Researcher: The target is the minor tail protein of Corynebacterium virus Zion, possibly just one domain of it.

Target sequence: MKLTPLSSPLERHGTGSPEGKVTAPIGAVYTDSAATAGAIRWIKTSGTGSTGWQVEYGDTGIRSLPRPQIFSGGGFMLSRSGNYVHAIIHAATLASNLPAGQEFITLPPGFRTATAFRVQAQDAYLDVRSNGGIAQIATNLSAGKIVSFGAVYRTYDPWPTTLPGYPA

Starting minibinder sequence: MSRSDRRGRRLLARIFREMLRVARREGLSRRSVRFVFIFMATHGRMKHPGGSPERLARLFRRHVRRRRARWIAAVRRAE

A model of the two together, with the target as the first chain:
Amino acid sequence: MKLTPLSSPLERHGTGSPEGKVTAPIGAVYTDSAATAGAIRWIKTSGTGSTGWQVEYGDTGIRSLPRPQIFSGGGFMLSRSGNYVHAIIHAATLASNLPAGQEFITLPPGFRTATAFRVQAQDAYLDVRSNGGIAQIATNLSAGKIVSFGAVYRTYDPWPTTLPGYPA
Amino acid sequence: MSRSDRRGRRLLARIFREMLRVARREGLSRRSVRFVFIFMATHGRMKHPGGSPERLARLFRRHVRRRRARWIAAVRRAE
């Protein structure tokens, strides 16, 4: 006889994140029926208490960020699906000089790279930092120079509690 | 190249042309449309990792048509 309970002991559900709220063993799953910040299905990956939940399935959707005022043009977009972030800076043209080492944007919580990396970004050589900061590091960049960057990277950030920017 | 790959590529090309026609009426540049198009196409692949190229392109077309105001605003922000 197959038993199909109305509520399985292995299946939990509610609204919002289970983190810090729902006690479960490793391997337990939880469904956020409100799809809060695009997070739908969580899995317990560590511990036996109420912490140690990670998003197994979720997607923030596309977030179109406001352009930092140091740029006169260009676009900033990002999204997160599971533990991966897709981020693009498109043709961001400097309106003023950018000193080497100065961060020109800080990526929002939930979208920061797990491992810092460096990348040539058209006129810029960028340091993409795990604290979310992005800086030009090779030389000072003059007004009129262009930053163009695209990456998909892993994040260890907790799932964002609020979505940045605007939907696209 | 698979049949799904060919159909998916053709559909993506039509979607890009459709977005360009809409954006031209809004005075928006081809460059900014391409940026938003590429990001949206890449996002679809990340969201549906098991999806065939043709299926992903059909989902993308649906989004472009149903969420016109959203992607136009994103193109405008990228100008």
């Amino acid at each position: 006889m197959k038993l199909t309970p109305l509520s399985s002991p292995l299946e939990r559900h509610g609204t919002g994140s289970p983190e810090g709220k729902v006690t479960a063993p490793i391997g337990a799953v939880y469904t956020d029926s409100a799809a809060t910040a695009g997070a739908i299905r969580w899995i317990k990956t560590s511990g036996t208490g109420s912490t140690g939940w990670q998003v197994e399935y979720g997607d923030t959707g596309i977030r179109s960020l406001p352009r930092p005022q140091i740029f006169s043009g260009g676009g900033f977009m990002l999204s997160r699906s599971g533990n991966y972030v897709h981020a693009i800076i498109h043709a961001a043209t400097l309106a003023s000089n950018l000193p080497a080492g100065q961060e020109f944007i800080t990526l929002p919580p939930g979208f920061r790279t797990a491992t810092a990396f460096r990348v040539q970004a058209q006129d810029a050589y960028l340091d993409v930092r795990s604290n979310g900061g992005i800086a030009q590091i090779a030389t000072n960049l003059s007004a009129g120079k262009i930053v163009s960057f695209g990456a998909v990277y892993r994040t260890y950030d907790p799932w964002p509690t609020t979505l940045p920017g605007y939907p696209a | 190249m698979s049949r799904s790959d060919r159909r998916g590529r053709r559909l993506l090309a039509r979607i890009f042309r459709e977005m360009l026609r809409v954006a031209r009426r809004e005075g928006l540049s081809r460059r900014s449309v391409r940026f938003v198009f590429i990001f949206m196409a890449t996002h679809g692949r990340m969201k549906h990792p098991g999806g065939s190229p043709e299926r992903l392109a059909r989902l993308f077309r649906r989004h472009v048509r149903r969420r016109r105001a959203r992607w136009i605003a994103a193109v405008r922000r990228a100008e």

Modeller: All structures and binding effects here are predicted by computer, not measured in a laboratory.

Researcher: The first trial is K47E, in the binder's second helix. What happens?

Modeller: It is predicted to bind far more weakly, so the starting design remains the incumbent. Lys47 forms a salt bridge with the target's Asp59, whereas the glutamate variant has no reliable bound structure. Setting a negative charge beside another probably turns attraction into repulsion.

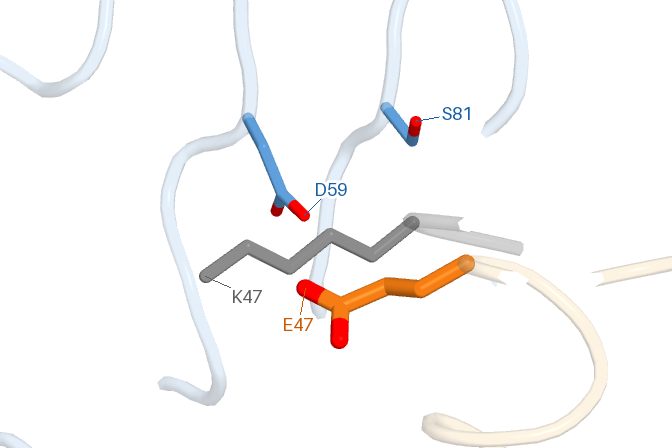
K47E near the target's Asp59 and Ser81, with the old side chain gray, the new one orange and target residues blue. Dashes in these pictures mark polar contacts in a single prediction; a bond that most other predictions lack is treated as absent in the text.

Researcher: What about M40Y, in the same helix?

Modeller: It underperforms in silico and is dropped. Tyrosine keeps methionine's contact with the target's Ile62 and also reaches Ala168. However, the binder's His63 loses its hydrogen bond to the Ala168 backbone, and its His43 rests less against Asp59 while gaining a hydrogen bond to Ser79. The bulky ring may displace its neighbours.

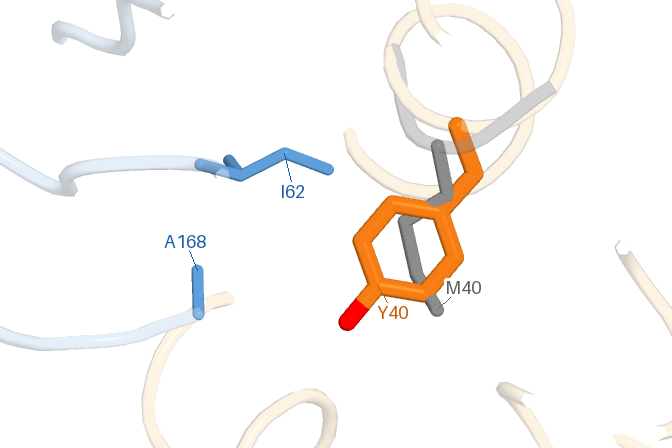
M40Y with the target's Ile62 and Ala168.

Researcher: And R77A, in the fourth helix?

Modeller: The modelled interaction gets much weaker, and we keep the incumbent. Arg77 hydrogen-bonds to the target's Ser64, lies against Tyr166 and makes a backbone hydrogen bond to Arg67. With alanine, the binder cannot be placed with confidence, suggesting that the long polar side chain helps anchor it to these loops.

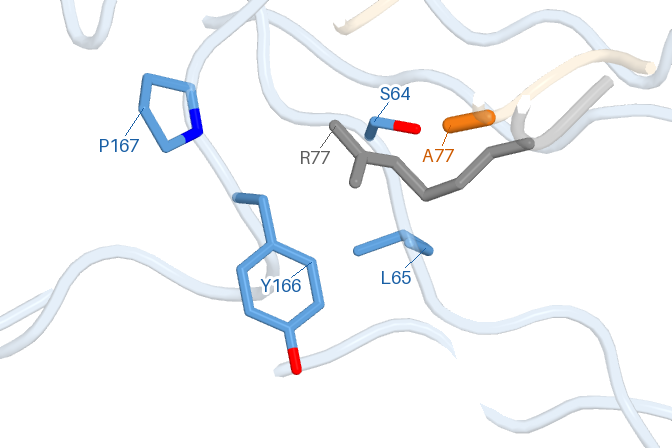
R77A with the target's Ser64, Leu65, Tyr166 and Pro167.

Researcher: How does A74T, a turn earlier, fare?

Modeller: Predicted binding is weaker, so alanine stays. It only grazes the target's Ser64 and Ala168, and the threonine variant's placement is uncertain. A branched side chain may crowd this spot or suit the helix less well.

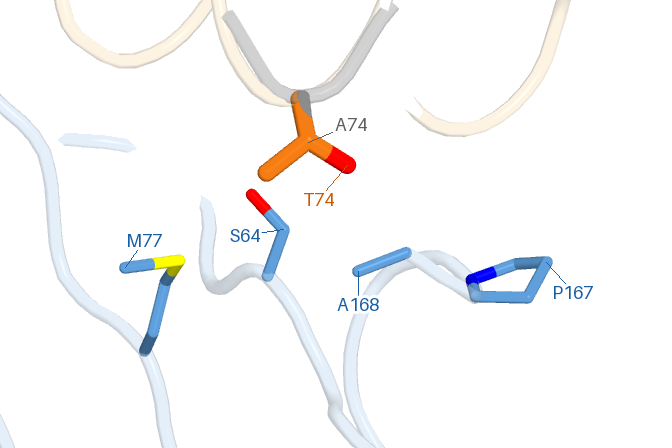
A74T with the target's Ser64, Met77, Pro167 and Ala168.

Researcher: What does F39A do in the second helix?

Modeller: It outperforms in silico and becomes the incumbent. Phe39 lies across the target's Ile62, the strand from Met77 to Ser79, and the strand from His86 to Ile88. Alanine merely brushes that surface, but the binder's Ile38 now meets Ile88, and its His43 reaches Gly61 and Ser79. Perhaps removing the ring lets the helix settle better, outweighing the loss of the binder's His63 hydrogen bond to Ala168 and its Arg70 contact with Pro167.

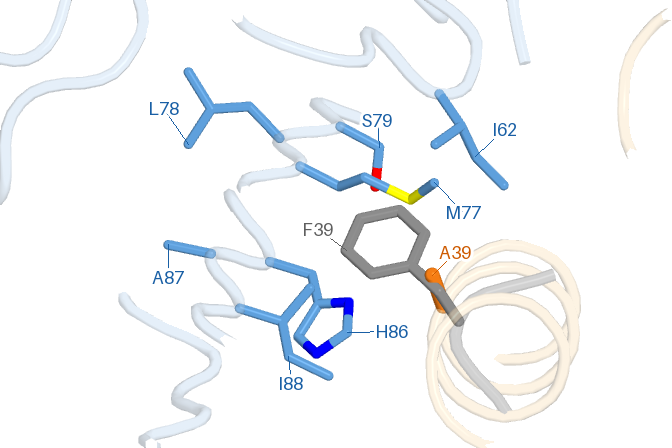
F39A with the target's Ile62, Met77, Leu78, Ser79, His86, Ala87 and Ile88.

Researcher: And F35Y, one turn back?

Modeller: That variant is predicted to bind much more weakly and is discarded. Phe35 nestles against the target's Gly75, Phe76, Met77, Ile88 and His90, while tyrosine gives no dependable complex. Its extra hydroxyl may lack room or a hydrogen-bonding partner in this largely nonpolar patch.

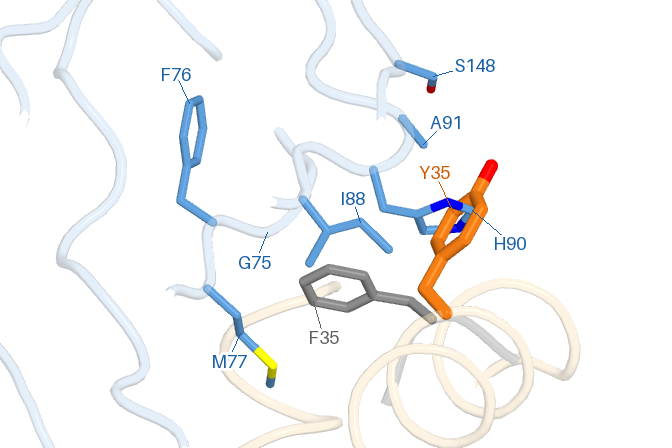
F35Y laid onto the earlier design's pose, with the target's Gly75, Phe76, Met77, Ile88, His90, Ala91 and Ser148.

Researcher: What comes of M40I?

Modeller: The modelled interaction gets much stronger, and this is the new incumbent. Isoleucine touches the target's Ile62 just as methionine does, so the contact changes lie elsewhere. The binder's Ala39 settles against Met77, its His63 regains the Ala168 hydrogen bond and its Arg70 returns to Pro167, though its Ala74 leaves Ala168. A compact hydrophobic side chain may seat the binder better than flexible methionine or bulky tyrosine.

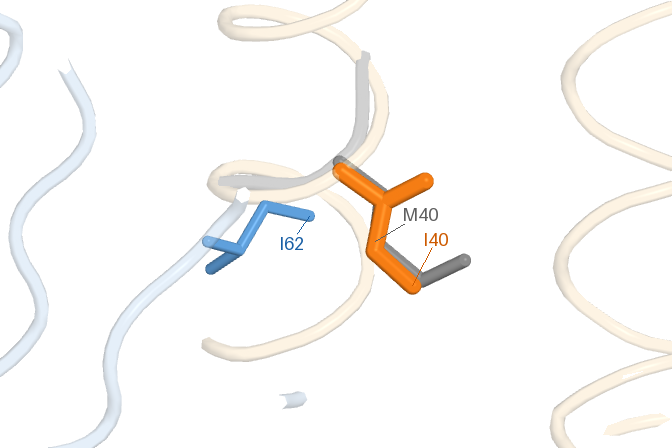
M40I with the target's Ile62.

Researcher: How about R31S, near the start of that helix?

Modeller: It is predicted to bind more tightly, so it joins F39A+M40I in the incumbent. Arg31 leans on the target's His90 and Ala91, with a backbone hydrogen bond to His90. Serine hydrogen-bonds to His90 through its side chain, and the binder's Met46 trades the target's Arg80 for Tyr84. A short polar group may meet the histidine with less flexibility to give up.

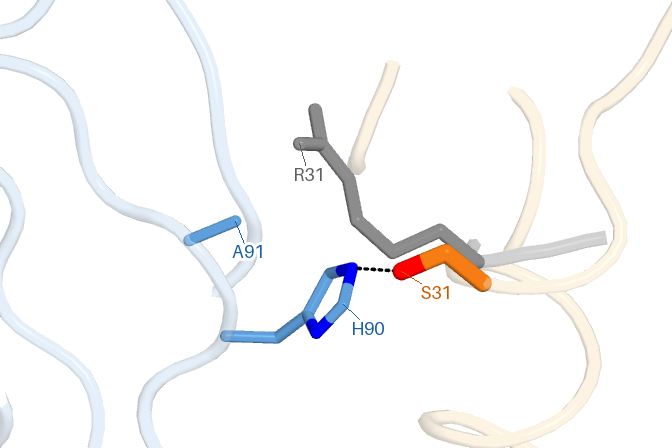
R31S with the target's His90 and Ala91.

Researcher: What is the effect of K47L?

Modeller: Leucine underperforms in silico, so lysine stays. It still touches the target's Asp59 but cannot form the salt bridge. That loss probably outweighs the contact the binder's Met46 regains with the target's Arg80.

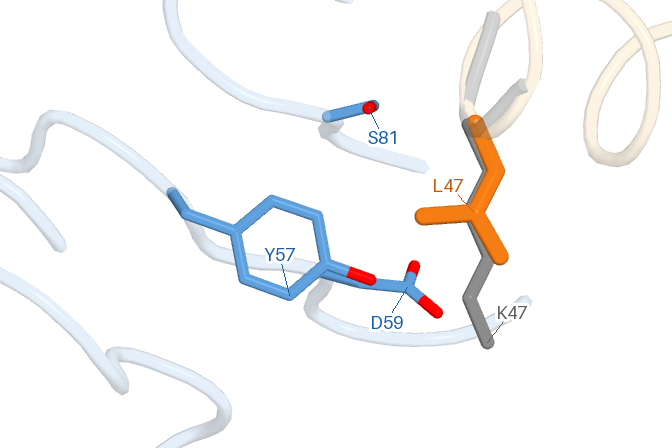
K47L with the target's Tyr57, Asp59 and Ser81.

Researcher: And T42S, midway along the second helix?

Modeller: Predicted binding becomes far weaker, and the incumbent stands. Thr42 rests on the target's His86, which serine hardly reaches. The binder's Ile38, His43 and Met46 also lose packing against Ile88, Asp59 and Val85, respectively, although its Ala74 regains Ala168. Threonine's methyl group seems to support the fit along the helix.

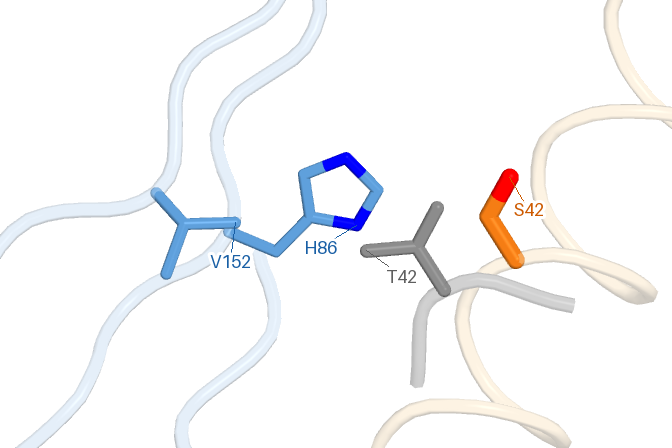
T42S with the target's His86 and Val152.

Researcher: What about E79Y, at the binder's C-terminus?

Modeller: It underperforms by a wide margin in silico and is not kept. Glu79 only skims the target's Arg67, Gly73 and Gly74, yet the tyrosine variant has no trustworthy bound arrangement. Losing a negative charge near Arg67 might matter, but such faint contacts leave the result largely unexplained.

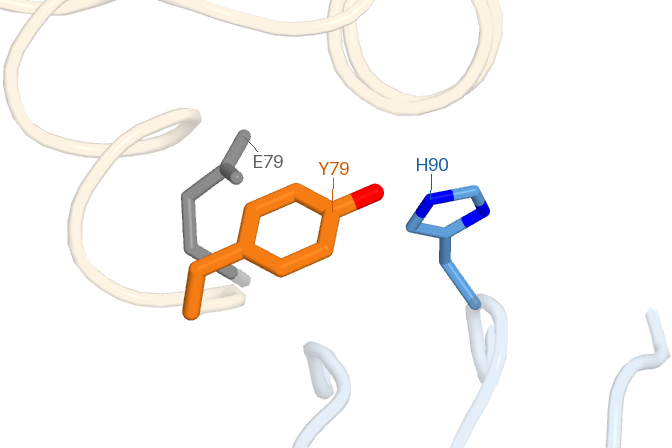
E79Y with the target's His90.

Researcher: How does F37A, in the second helix, compare?

Modeller: The modelled interaction is much weaker, so phenylalanine stays. Neither side chain consistently touches the target, and the binder's His43 simply loses packing against Asp59. That hardly explains the drop, though the ring may support the binder's own fold.

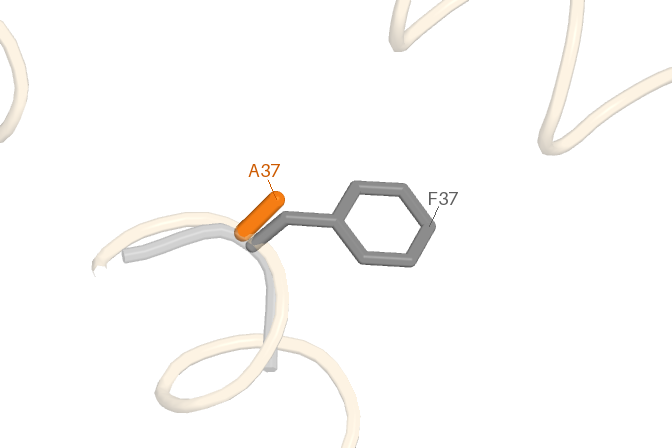
F37A, with no target residue close enough to be drawn.

Researcher: What happens with R77W?

Modeller: It is predicted to bind far more weakly and is set aside. Arginine's links to the target's Ser64, Arg67 and Tyr166 give way to an uncertain placement. Since alanine also does poorly here, bulk alone seems no substitute for a flexible polar side chain.

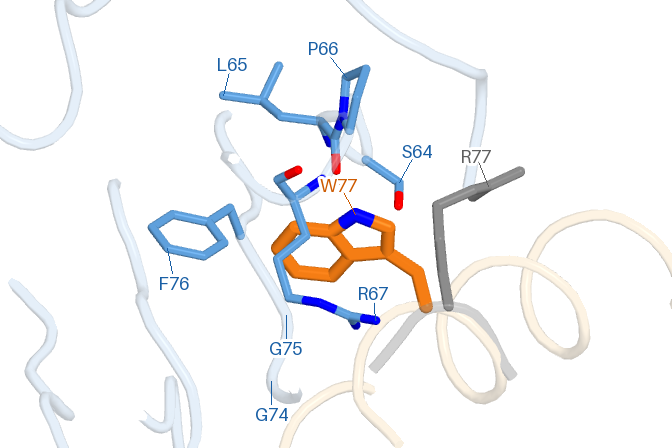
R77W laid onto the earlier design's pose, with the target's Ser64, Leu65, Pro66, Arg67, Gly74, Gly75 and Phe76.

Researcher: And R77E?

Modeller: Glutamate underperforms in silico, so arginine remains. It keeps the backbone hydrogen bond to the target's Arg67 and adds a side-chain bond to that residue's backbone, but loses Ser64 and Tyr166. Remaining polar and flexible may explain why the penalty is smaller than with tryptophan.

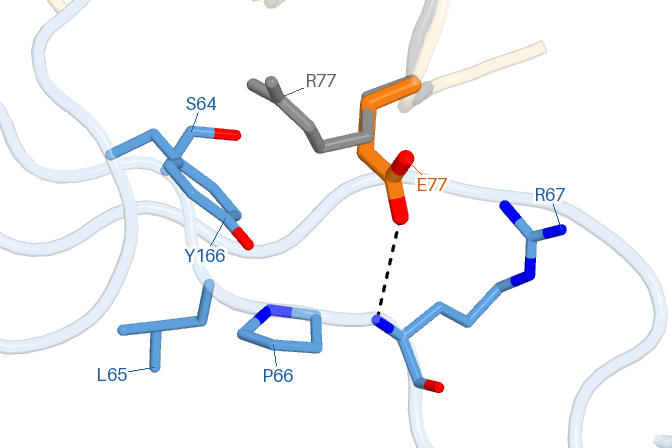
R77E with the target's Ser64, Leu65, Pro66, Arg67 and Tyr166.

Researcher: What does K47R do?

Modeller: Predicted binding is essentially unchanged, and the incumbent keeps lysine. Arginine touches the target's Asp59 without a clear salt bridge. A positive charge nearby may be enough, even without lysine's exact geometry.

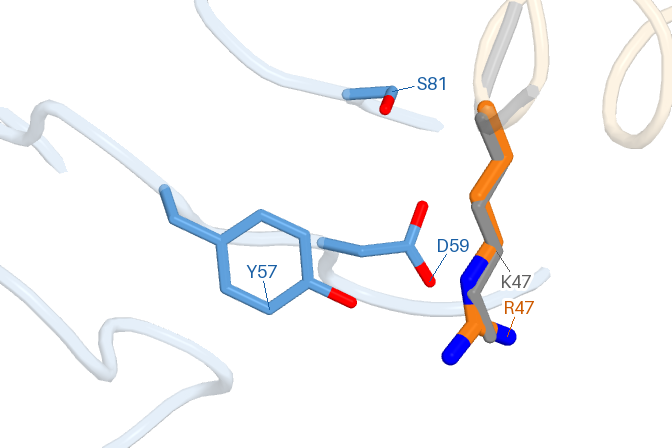
K47R with the target's Tyr57, Asp59 and Ser81.

Researcher: How about A78V, at the end of the fourth helix?

Modeller: The modelled interaction gets far weaker, so alanine is retained. Ala78 shares a backbone-to-backbone hydrogen bond with the target's Gly74, which valine replaces with contacts to Gly75 and His90. The binder's His63 also loses its bond to Ala168, while its Ala74 gains contact there. The branched side chain probably pushes the backbones apart.

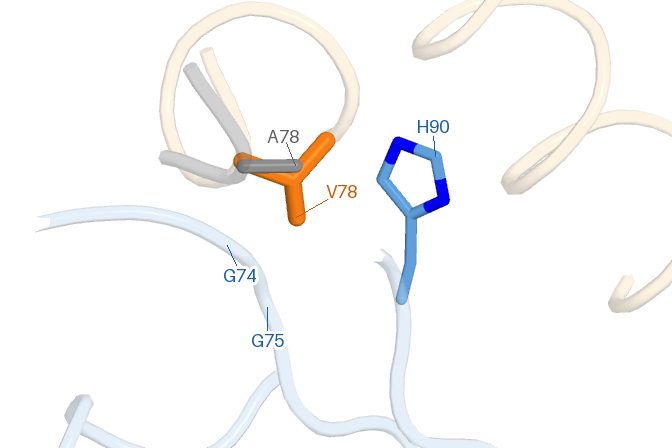
A78V with the target's Gly74, Gly75 and His90.

Researcher: And K47M?

Modeller: It is predicted to bind more weakly and is not carried forward. Methionine touches the target's Asp59 and also Tyr57, but loses the salt bridge. As with leucine, nonpolar contact apparently cannot replace the positive charge.

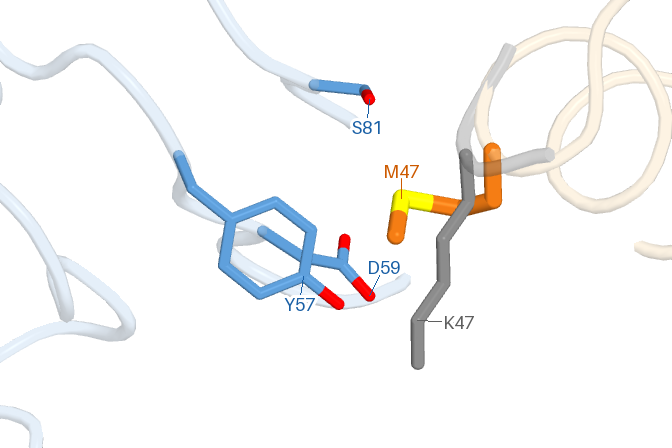
K47M with the target's Tyr57, Asp59 and Ser81.

Researcher: Which design comes out best overall?

Modeller: The one carrying R31S+F39A+M40I. It is predicted to bind far more tightly than the starting design, with a confidently modelled interface.

Final sequence: MSRSDRRGRRLLARIFREMLRVARREGLSRSSVRFVFIAIATHGRMKHPGGSPERLARLFRRHVRRRRARWIAAVRRAE

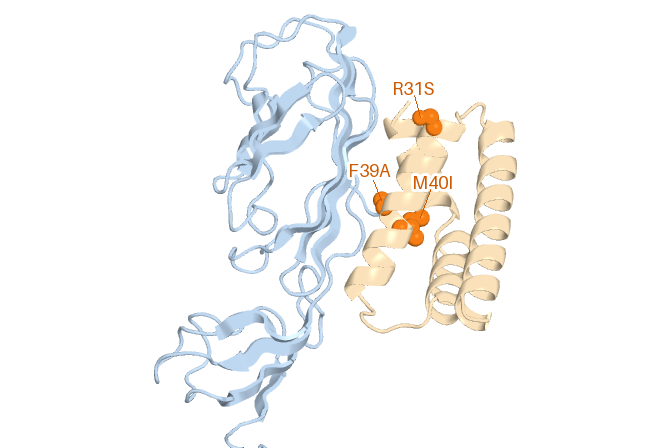
The final complex, with the target pale blue, the binder pale orange and the side chains that differ from the start as orange spheres.

Researcher: What does this target want from a binder?

Modeller: The predictions favor a helix fitted closely against the target's strands. On the binder, that means Phe35 against the Met77 and Ile88 patch, a small Ala39, a compact hydrophobic Ile40 against Ile62, and Thr42 on His86. Binder residues Val36, Ile38, His43 and Met46 fill out this face, though no trial tests them directly.

Polar anchors surround it: the binder's Ser31 at the target's His90, a positive side chain at position 47 beside Asp59, Arg77 reaching Ser64 and Tyr166, and a small Ala78 whose backbone meets Gly74. The binder's His63 and Arg70 add contacts around the target's Ala168. The predictions also favor keeping the binder's Phe37 and Glu79, despite little or no target contact.

On the binder, they argue against aromatic rings at 39, 40 and 79, a hydroxyl on the ring at 35, and branched side chains at 74 and 78. They also disfavor trimming Thr42, replacing Arg77 or giving up the positive charge at 47.